Biochemist: The target is an unannotated protein from a freshwater metagenome, possibly just one domain of it.

Target sequence: MAPVQVRGIPVAEAFEPYLLDLVKKFKKAGIRADIDTSDDRMQKKIRNAQLEKIPYMMIVGEDDQKAGTVSFRYRNGDQKNGINVDQAIEEILLAIKNRTQI

Starting nanobody, numbered sequentially along the chain: QVQLVESGGGLAKPGGSLRLSCVATGTISSIAFMGWYRQAPGKDRELVAEIYIDGKIYYADSVKGRFTISRDDAKNAVYLQMSDLKSEDTAVYYCNIFALNPRGRIISRDDYWGQGTRVTVSS

Modelled complex:
């Protein structure tokens, strides 16, 4: 299992507070989550997350912030956008549980 | 879908200047960043410059102080002002974006490349 399961990658500094709040919610639910607030290009942050084999990259846009939702880019390149935060937590916990028991 | 159109390339002498333009068209709600990349014959594509929605800018070391990137969000456009051109700047220049559609979908650089505009710098 990866040491970090969910990594927040801000597209701009203005989205960091929302991502930090999401990271706190994911951690409270038992998901290993962090945020990359380094002063690097976003493409470098994405590449580093891929090299670390992080299964969920959490990226949010303005619409997510307004709606209280979250968007993910998965390690395999798939995306899910505008997901309810509680639903996203539930789905990730189930996926972790299934891999641990299999 | 999204289309990227580069323009402004051409032939320049060493020390000369060119201004590249790129316009993104299609269904786009916002563009998180836009960038310029270049590929010389037989080489890998490399970063030239990126500009983010918050105004943060990154340049390759080889172009710092000579090139200036800017963006016009009303036109979904990005520009590259190239000054003090050198023969090693000869390449096909591509723009790319990282954008969100109206549903908040993240669009990576691998998904959206322009056709390129050729820059040739020779004596």
């Amino acid at each position: 299992m990866a040491p970090v399961q969910v990594r927040g990658i801000p597209v701009a500094e203005a989205f960091e507070p929302y991502l930090l709040d999401l990271v706190k919610k994911f951690k409270k639910a038992g998901i290993r989550a962090d945020i990359d607030t380094s002063d690097d290009r976003m493409q470098k942050k994405i590449r580093n997350a891929q090299l670390e084999k992080i299964p969920y990259m959490m990226i949010v846009g303005e619409d997510d912030q307004k709606a209280g939702t979250v968007s993910f880019r998965y390690r395999n390149g798939d995306q899910k956008n505008g997901i309810n935060v509680d639903q996203a937590i539930e789905e990730i916990l189930l996926a972790i549980k299934n891999r641990t028991q299999i | 879908q999204v289309q990227l159109v580069e323009s402004g390339g051409g032939l320049a002498k060493p020390g000369g200047s060119l201004r590249l333009s790129c316009v993104a068209t299609g269904t786009i709600s916002s563009i998180a960043f836009m960038g310029w990349y270049r590929q010389a014959p037989g080489k890998d594509r490399e970063l030239v410059a990126e500009i983010y929605i918050d105004g943060k800018i990154y340049y390759a070391d080889s172009v710092k102080g000579r090139f200036t990137i800017s963006r016009d969000d009303a036109k979904n456009a990005v520009y590259l002002q190239m000054s003090d051109l050198k023969s090693e700047d000869t390449a096909v220049y591509y723009c790319n974006i990282f954008a969100l559609n109206p549903r908040g979908r993240i669009i990576s650089r691998d998904d959206y490349w322009g056709q390129g505009t050729r820059v040739t710098v020779s004596s």

Structural biologist: All structures and binding changes here are computed rather than measured, reflecting how a prediction model rates each variant's interface.

Biochemist: What does S108P do in the binder's CDR3?

Structural biologist: It ranks about level with the start, which remains the working design. Serine has no stable contact, and proline only grazes target Q79.

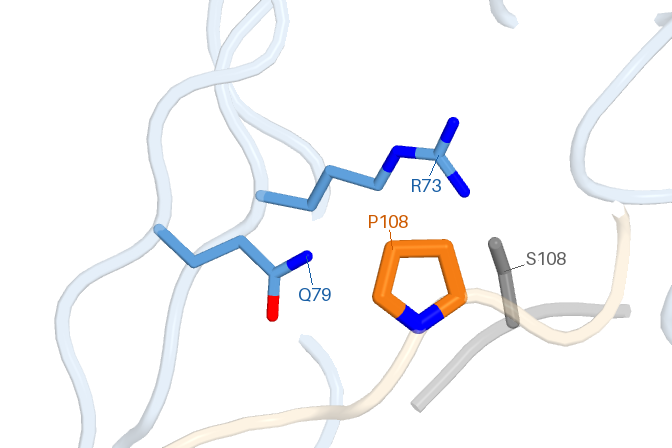
S108P near target R73 and Q79, with the old side chain gray, the new one orange and target residues blue. In every panel, a dashed line is a polar contact in that particular model; the description keeps to bonds found in a majority of the models.

Biochemist: What about D54K and K56N in CDR2, with P102I and G104H in CDR3?

Structural biologist: This mutant ranks lower and has no reliable pose. In the working design, D54 rests against target A12 and K56 forms a salt bridge with target D39, while P102 and G104 hardly reach the target. Losing that charge pair may matter, but the substitutions can't be separated.

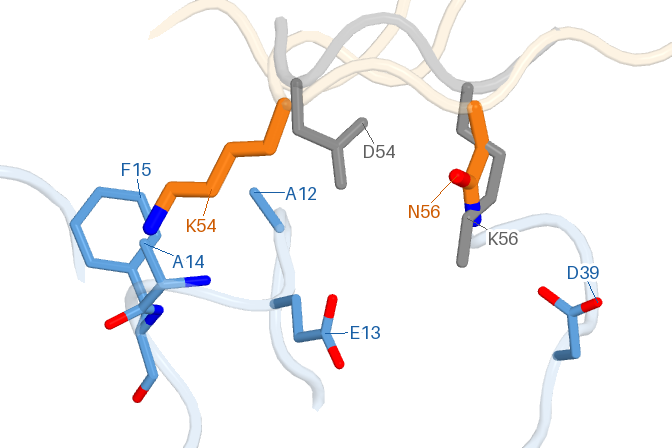
D54K and K56N overlaid on the earlier pose, near target A12, E13 and D39.

Biochemist: And F98V, P102S, I106R and S108G, all in CDR3?

Structural biologist: The calculation disfavors them. Binder F98 lies against target M42, and I106 against target I59. Shrinking one hydrophobic side chain and charging the other could weaken both contacts, though the mutant's placement is too uncertain to tell.

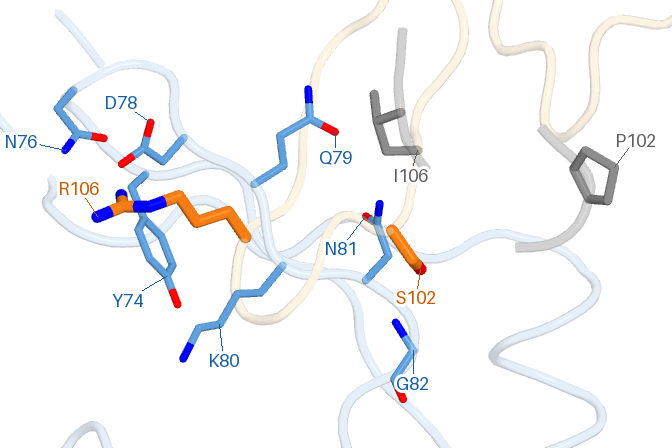
I106R and P102S overlaid on the earlier pose, near target Q79, K80 and N81.

Biochemist: How do Y52R and D54L in CDR2 fare with R105N and I106V in CDR3?

Structural biologist: They are expected to reduce affinity, and no dependable pose emerges. Binder Y52 both packs against target M42 and hydrogen-bonds to its backbone, a double role arginine may struggle to fill. The other three original residues touch target A12, N81 and I59, so the cost could be shared.

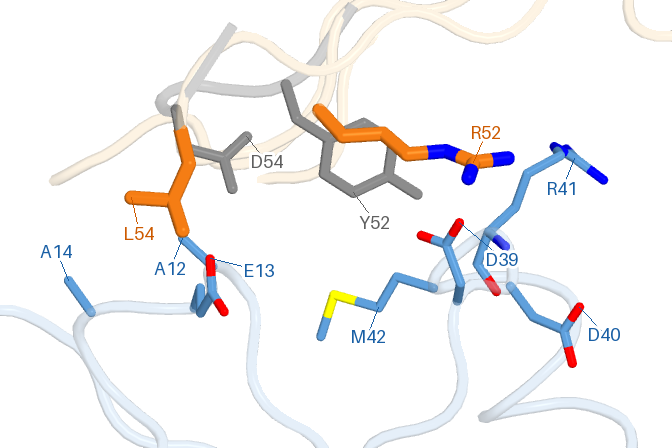
Y52R and D54L overlaid on the earlier pose, near target A12 and M42.

Biochemist: What happens with F98L alone?

Structural biologist: It ranks lower, without a trustworthy pose. Leucine is still hydrophobic, so that property alone seems insufficient to replace the broad ring against target M42.

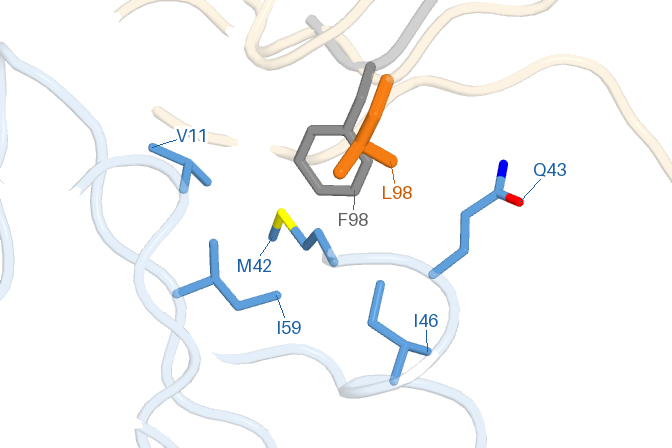
F98L with target V11, M42, Q43, I46 and I59.

Biochemist: Suppose Y58F in CDR2 joins F98S, R103Y and I106F in CDR3.

Structural biologist: The ranking is essentially unchanged, though the pose is uncertain, and we keep the starting design. Y58F removes the hydroxyl that bonds to target D40's backbone, F98S removes the ring against target M42, and I106F alters the contact with target I59. Binder R103 has no steady partner to lose. The contacts don't explain the tie, but F98 is apparently not indispensable in every combination.

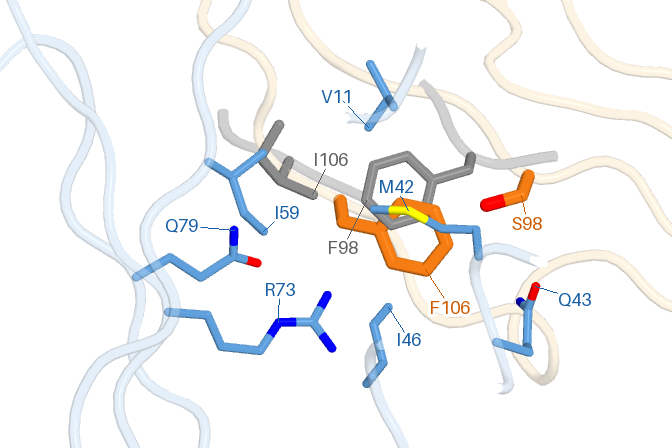
I106F and F98S near target M42, I59 and Q79.

Biochemist: And F98R by itself?

Structural biologist: That is disfavored by the calculation, with no convincing placement. A charged side chain probably suits the nonpolar surface of target M42 poorly.

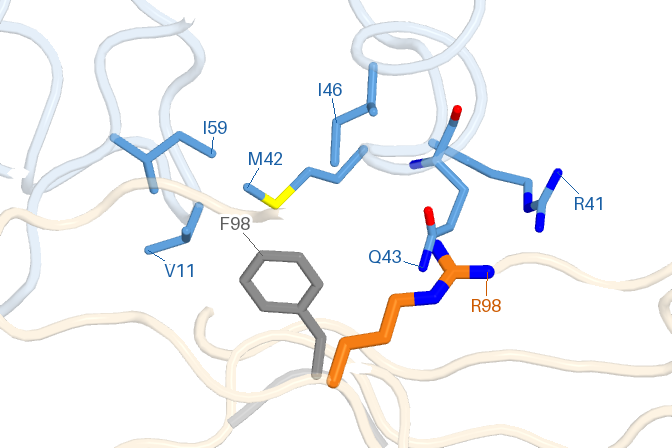
F98R overlaid on the earlier pose, near target R41, M42 and I46.

Biochemist: What does R109N do in CDR3?

Structural biologist: Affinity is expected to fall, and the pose becomes unreliable. Binder R109 touches target Q43 but sits near the like charge of target R41. Removing that repulsion is evidently not enough; perhaps the short, polar asparagine offers too little packing in exchange.

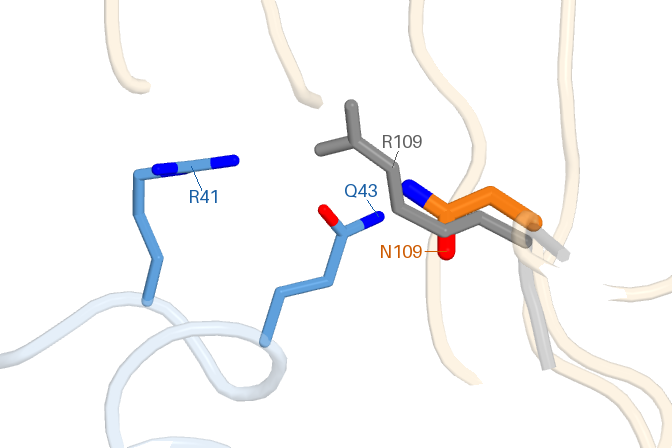
R109N with target R41 and Q43.

Biochemist: How about E50S, Y52N and D54I in CDR2, plus S108W?

Structural biologist: The mutant ranks lower and can't be placed with confidence. It gives up binder E50's salt bridge to target R41 and Y52's ring against target M42, and changes the contact with target A12. Any of these could contribute, as could the added bulk at 108.

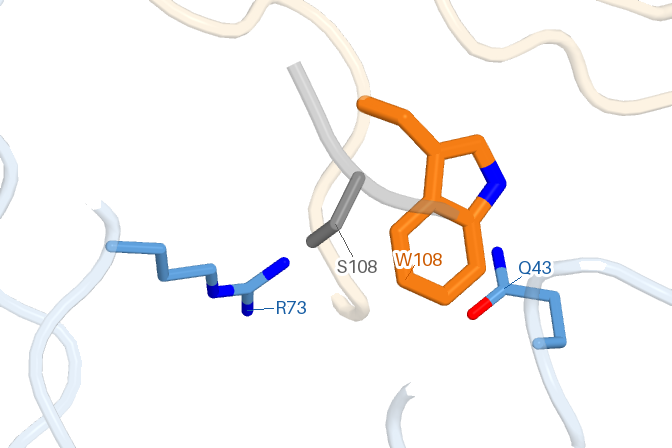
S108W overlaid on the earlier pose, near target Q43 and R73.

Biochemist: What comes of L100W in CDR3?

Structural biologist: It is strongly favored by the calculation and becomes the working design. Leucine only brushes target G61 and E62, whereas tryptophan packs against target V11 and G61. Glycine has no side chain, so the large, flat ring can plausibly settle close to the backbone. Binder F98 also gains contact with target I59.

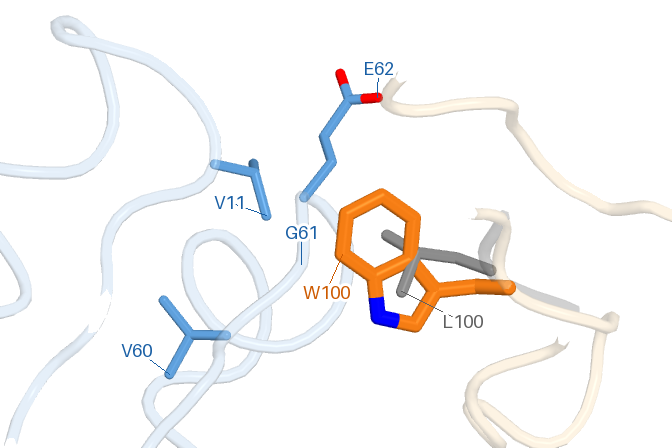
L100W with target V11, V60, G61 and E62.

Biochemist: And adding P102R in the same loop?

Structural biologist: The calculation is indifferent, so we leave it out. Neither proline nor arginine holds a steady target contact here.

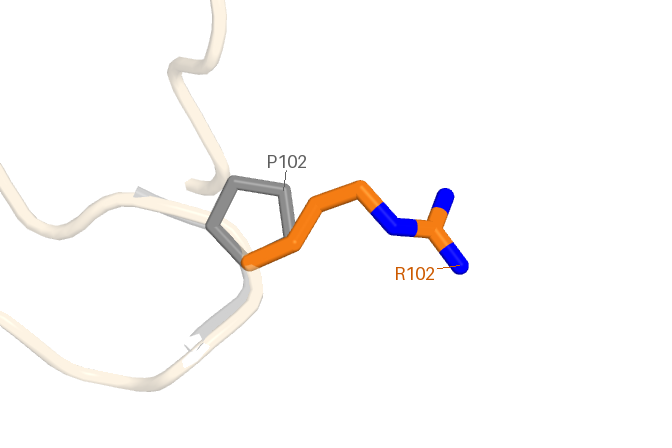
P102R, with no target residue close enough to draw.

Biochemist: What if P102R comes with F33Y in CDR1, and I107N and R109L in CDR3?

Structural biologist: That set is expected to enhance affinity, and all four enter the working design. Y33 keeps the ring's packing on target M42 and Q43 and adds a hydrogen bond to Q43. R102 now forms a salt bridge with target D63. Where isoleucine had no stable contact, N107 hydrogen-bonds to D63 and makes a backbone bond with target N81. L109, replacing an arginine that had lost its contacts, packs against target I59 and makes backbone bonds with target R73 and Q79.

Elsewhere, binder Y37 gains hydrogen bonds to target R41 and Q43, and Y58 to target D39's backbone. Binder F98 and I106 leave I59, and I106 loses a backbone bond with Q79. CDR3 seems to resettle, and no single substitution can take the credit.

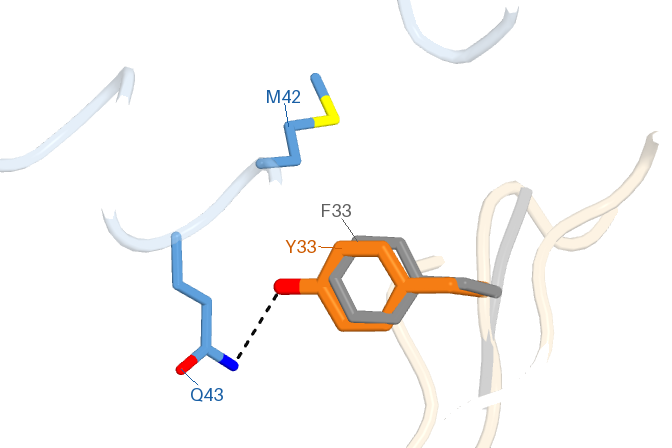
F33Y with target M42 and Q43.

Biochemist: What about restoring starting residues with Y33F, W100L, R102P and N107I?

Structural biologist: That ranks far lower, with no reliable pose. It removes the hydroxyl that bonds to target Q43, the tryptophan against target V11, V60 and G61, and both partners of target D63. Only R109L remains, so that substitution alone doesn't sustain the gains.

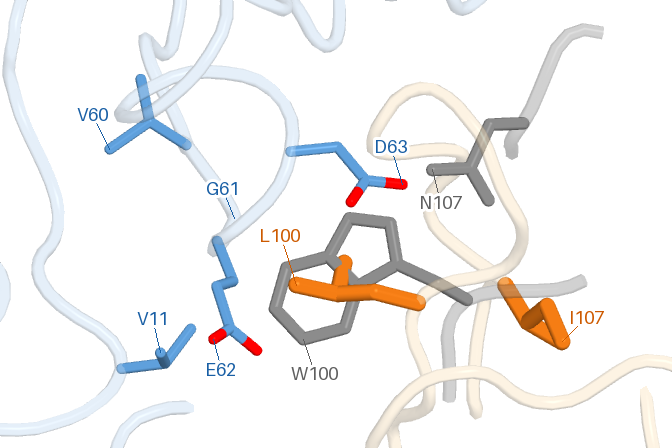
W100L and N107I near target V11, G61 and D63.

Biochemist: How does F98D fare in the working design?

Structural biologist: Affinity is expected to drop sharply, and the pose is again uncertain. Binder F98 now contacts target M42, I46 and R73. Aspartate would put a short, charged group beside two hydrophobic side chains, which is probably costly even with an arginine nearby.

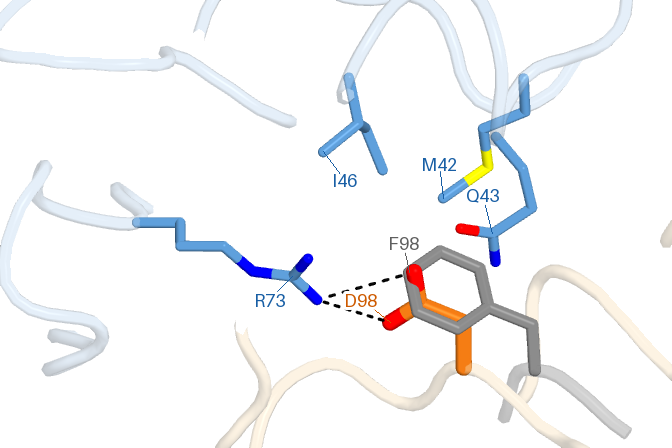
F98D with target M42, Q43, I46 and R73.

Biochemist: And D110E in CDR3?

Structural biologist: It ranks about the same, so aspartate stays. Its hydrogen bond to target Q79 gives way to a glancing contact, suggesting that the bond contributes little.

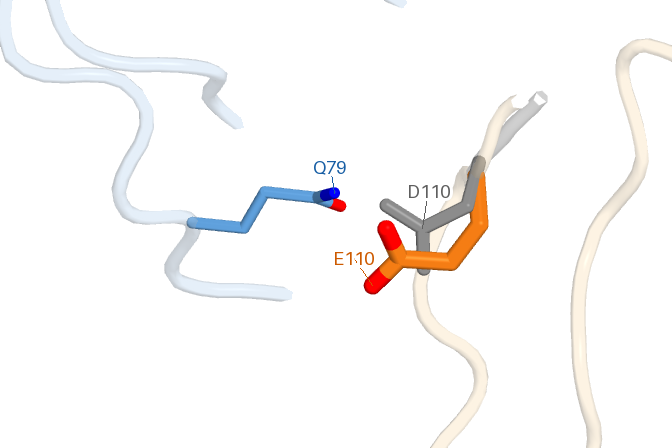
D110E with target Q79.

Biochemist: What do Y58A, W100Y, N107R and S108E do together?

Structural biologist: The calculation strongly disfavors them and finds no dependable pose. Binder Y58 bonds to the backbone of target D39 and D40 and packs against R41, which alanine is too short to do. The ring at 100 shrinks and target D63 loses its asparagine partner, while S108 has little contact to lose. The individual costs are unresolved.

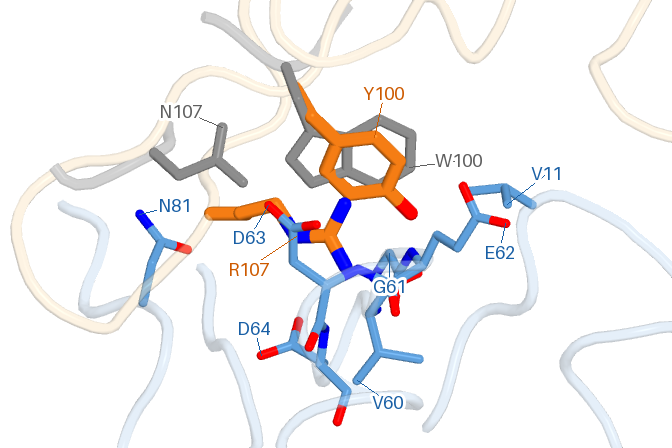
W100Y and N107R overlaid on the earlier pose, near target V11, G61 and D63.

Biochemist: What about I53R in CDR2?

Structural biologist: It ranks much lower. Isoleucine only skims target V11 and A12, while arginine forms a salt bridge with target E62. These contacts don't account for the drop, and they show that a new charge pair is no guarantee of improvement.

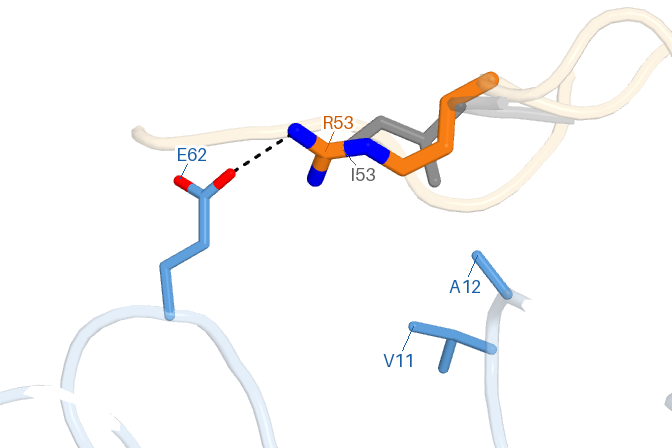
I53R with target V11, A12 and E62.

Biochemist: And D111E in CDR3?

Structural biologist: The calculation favors it, and it joins the working design. Aspartate grazes target Q43, and glutamate has no steady contact, so the effect is presumably indirect. Binder F98 trades target M42 and I46 for Q43, I106 gains target N81, and Y37 loses its bond to Q43. Those shifts offer no clear explanation.

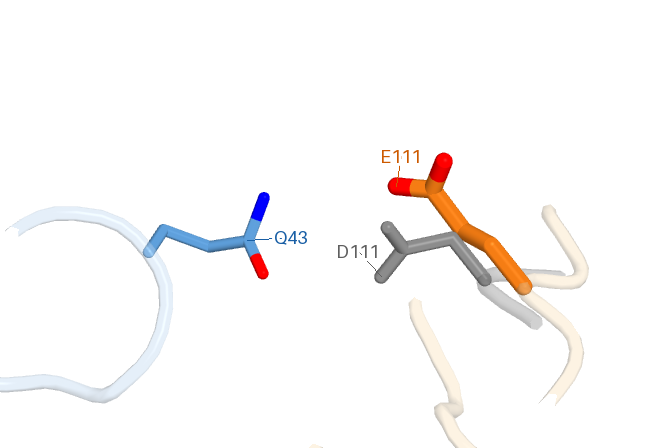
D111E with target Q43.

Biochemist: How do A32L and Y33R in CDR1 fare with Y52F and Y58V in CDR2?

Structural biologist: They are expected to reduce affinity greatly, and the mutant has no credible pose. Binder A32 scarcely reaches target V11, but the three tyrosines hydrogen-bond to target Q43 and the backbone of M42, D39 and D40. Losing all three hydroxyls and two rings plausibly undermines that patch, although no one change is isolated.

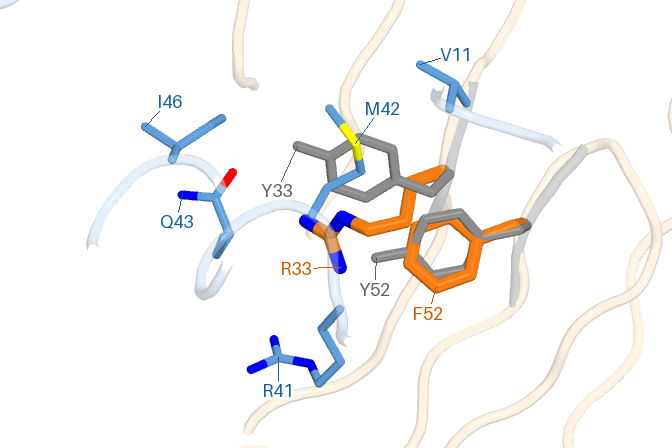
Y33R and Y52F overlaid on the earlier pose, near target R41, M42 and Q43.

Biochemist: Which design comes out best overall?

Structural biologist: The one carrying F33Y, L100W, P102R, I107N, R109L and D111E. It ranks far above the start and has a confidently predicted interface.

Final sequence: QVQLVESGGGLAKPGGSLRLSCVATGTISSIAYMGWYRQAPGKDRELVAEIYIDGKIYYADSVKGRFTISRDDAKNAVYLQMSDLKSEDTAVYYCNIFAWNRRGRINSLDEYWGQGTRVTVSS

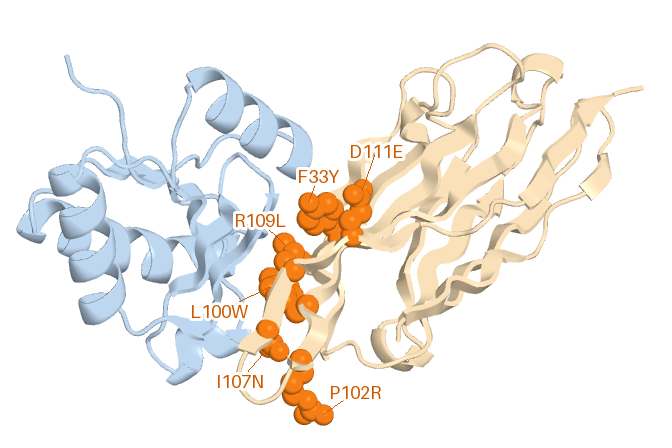
The final complex, with the target pale blue, the binder pale orange and side chains that differ from the start as orange spheres.

Biochemist: So what does this target want from a binder?

Structural biologist: The predictions favor aromatic rings and matched charges around target D39 to Q43. Binder tyrosines at 33, 52 and 58 combine packing with hydrogen bonds, while E50 pairs with target R41 and K56 with target D39. Framework Y37 and L47 also engage R41, and binder D54 rests on target A12.

In CDR3, the clearest single gain is tryptophan at 100, against target V11 and G61. The favored loop also sets F98 against target Q43, I106 against N81 and N107 against D63, with L109 making a backbone bond to Q79. Support for Y33, R102, N107 and L109 is collective, and R102's salt bridge is not among the final contacts. Glutamate at 111 is favored without a steady contact.

The predictions argue against leucine or a charge at binder position 98, arginine at 53, asparagine at 109, and stripping several of the tyrosines and charge pairs at once.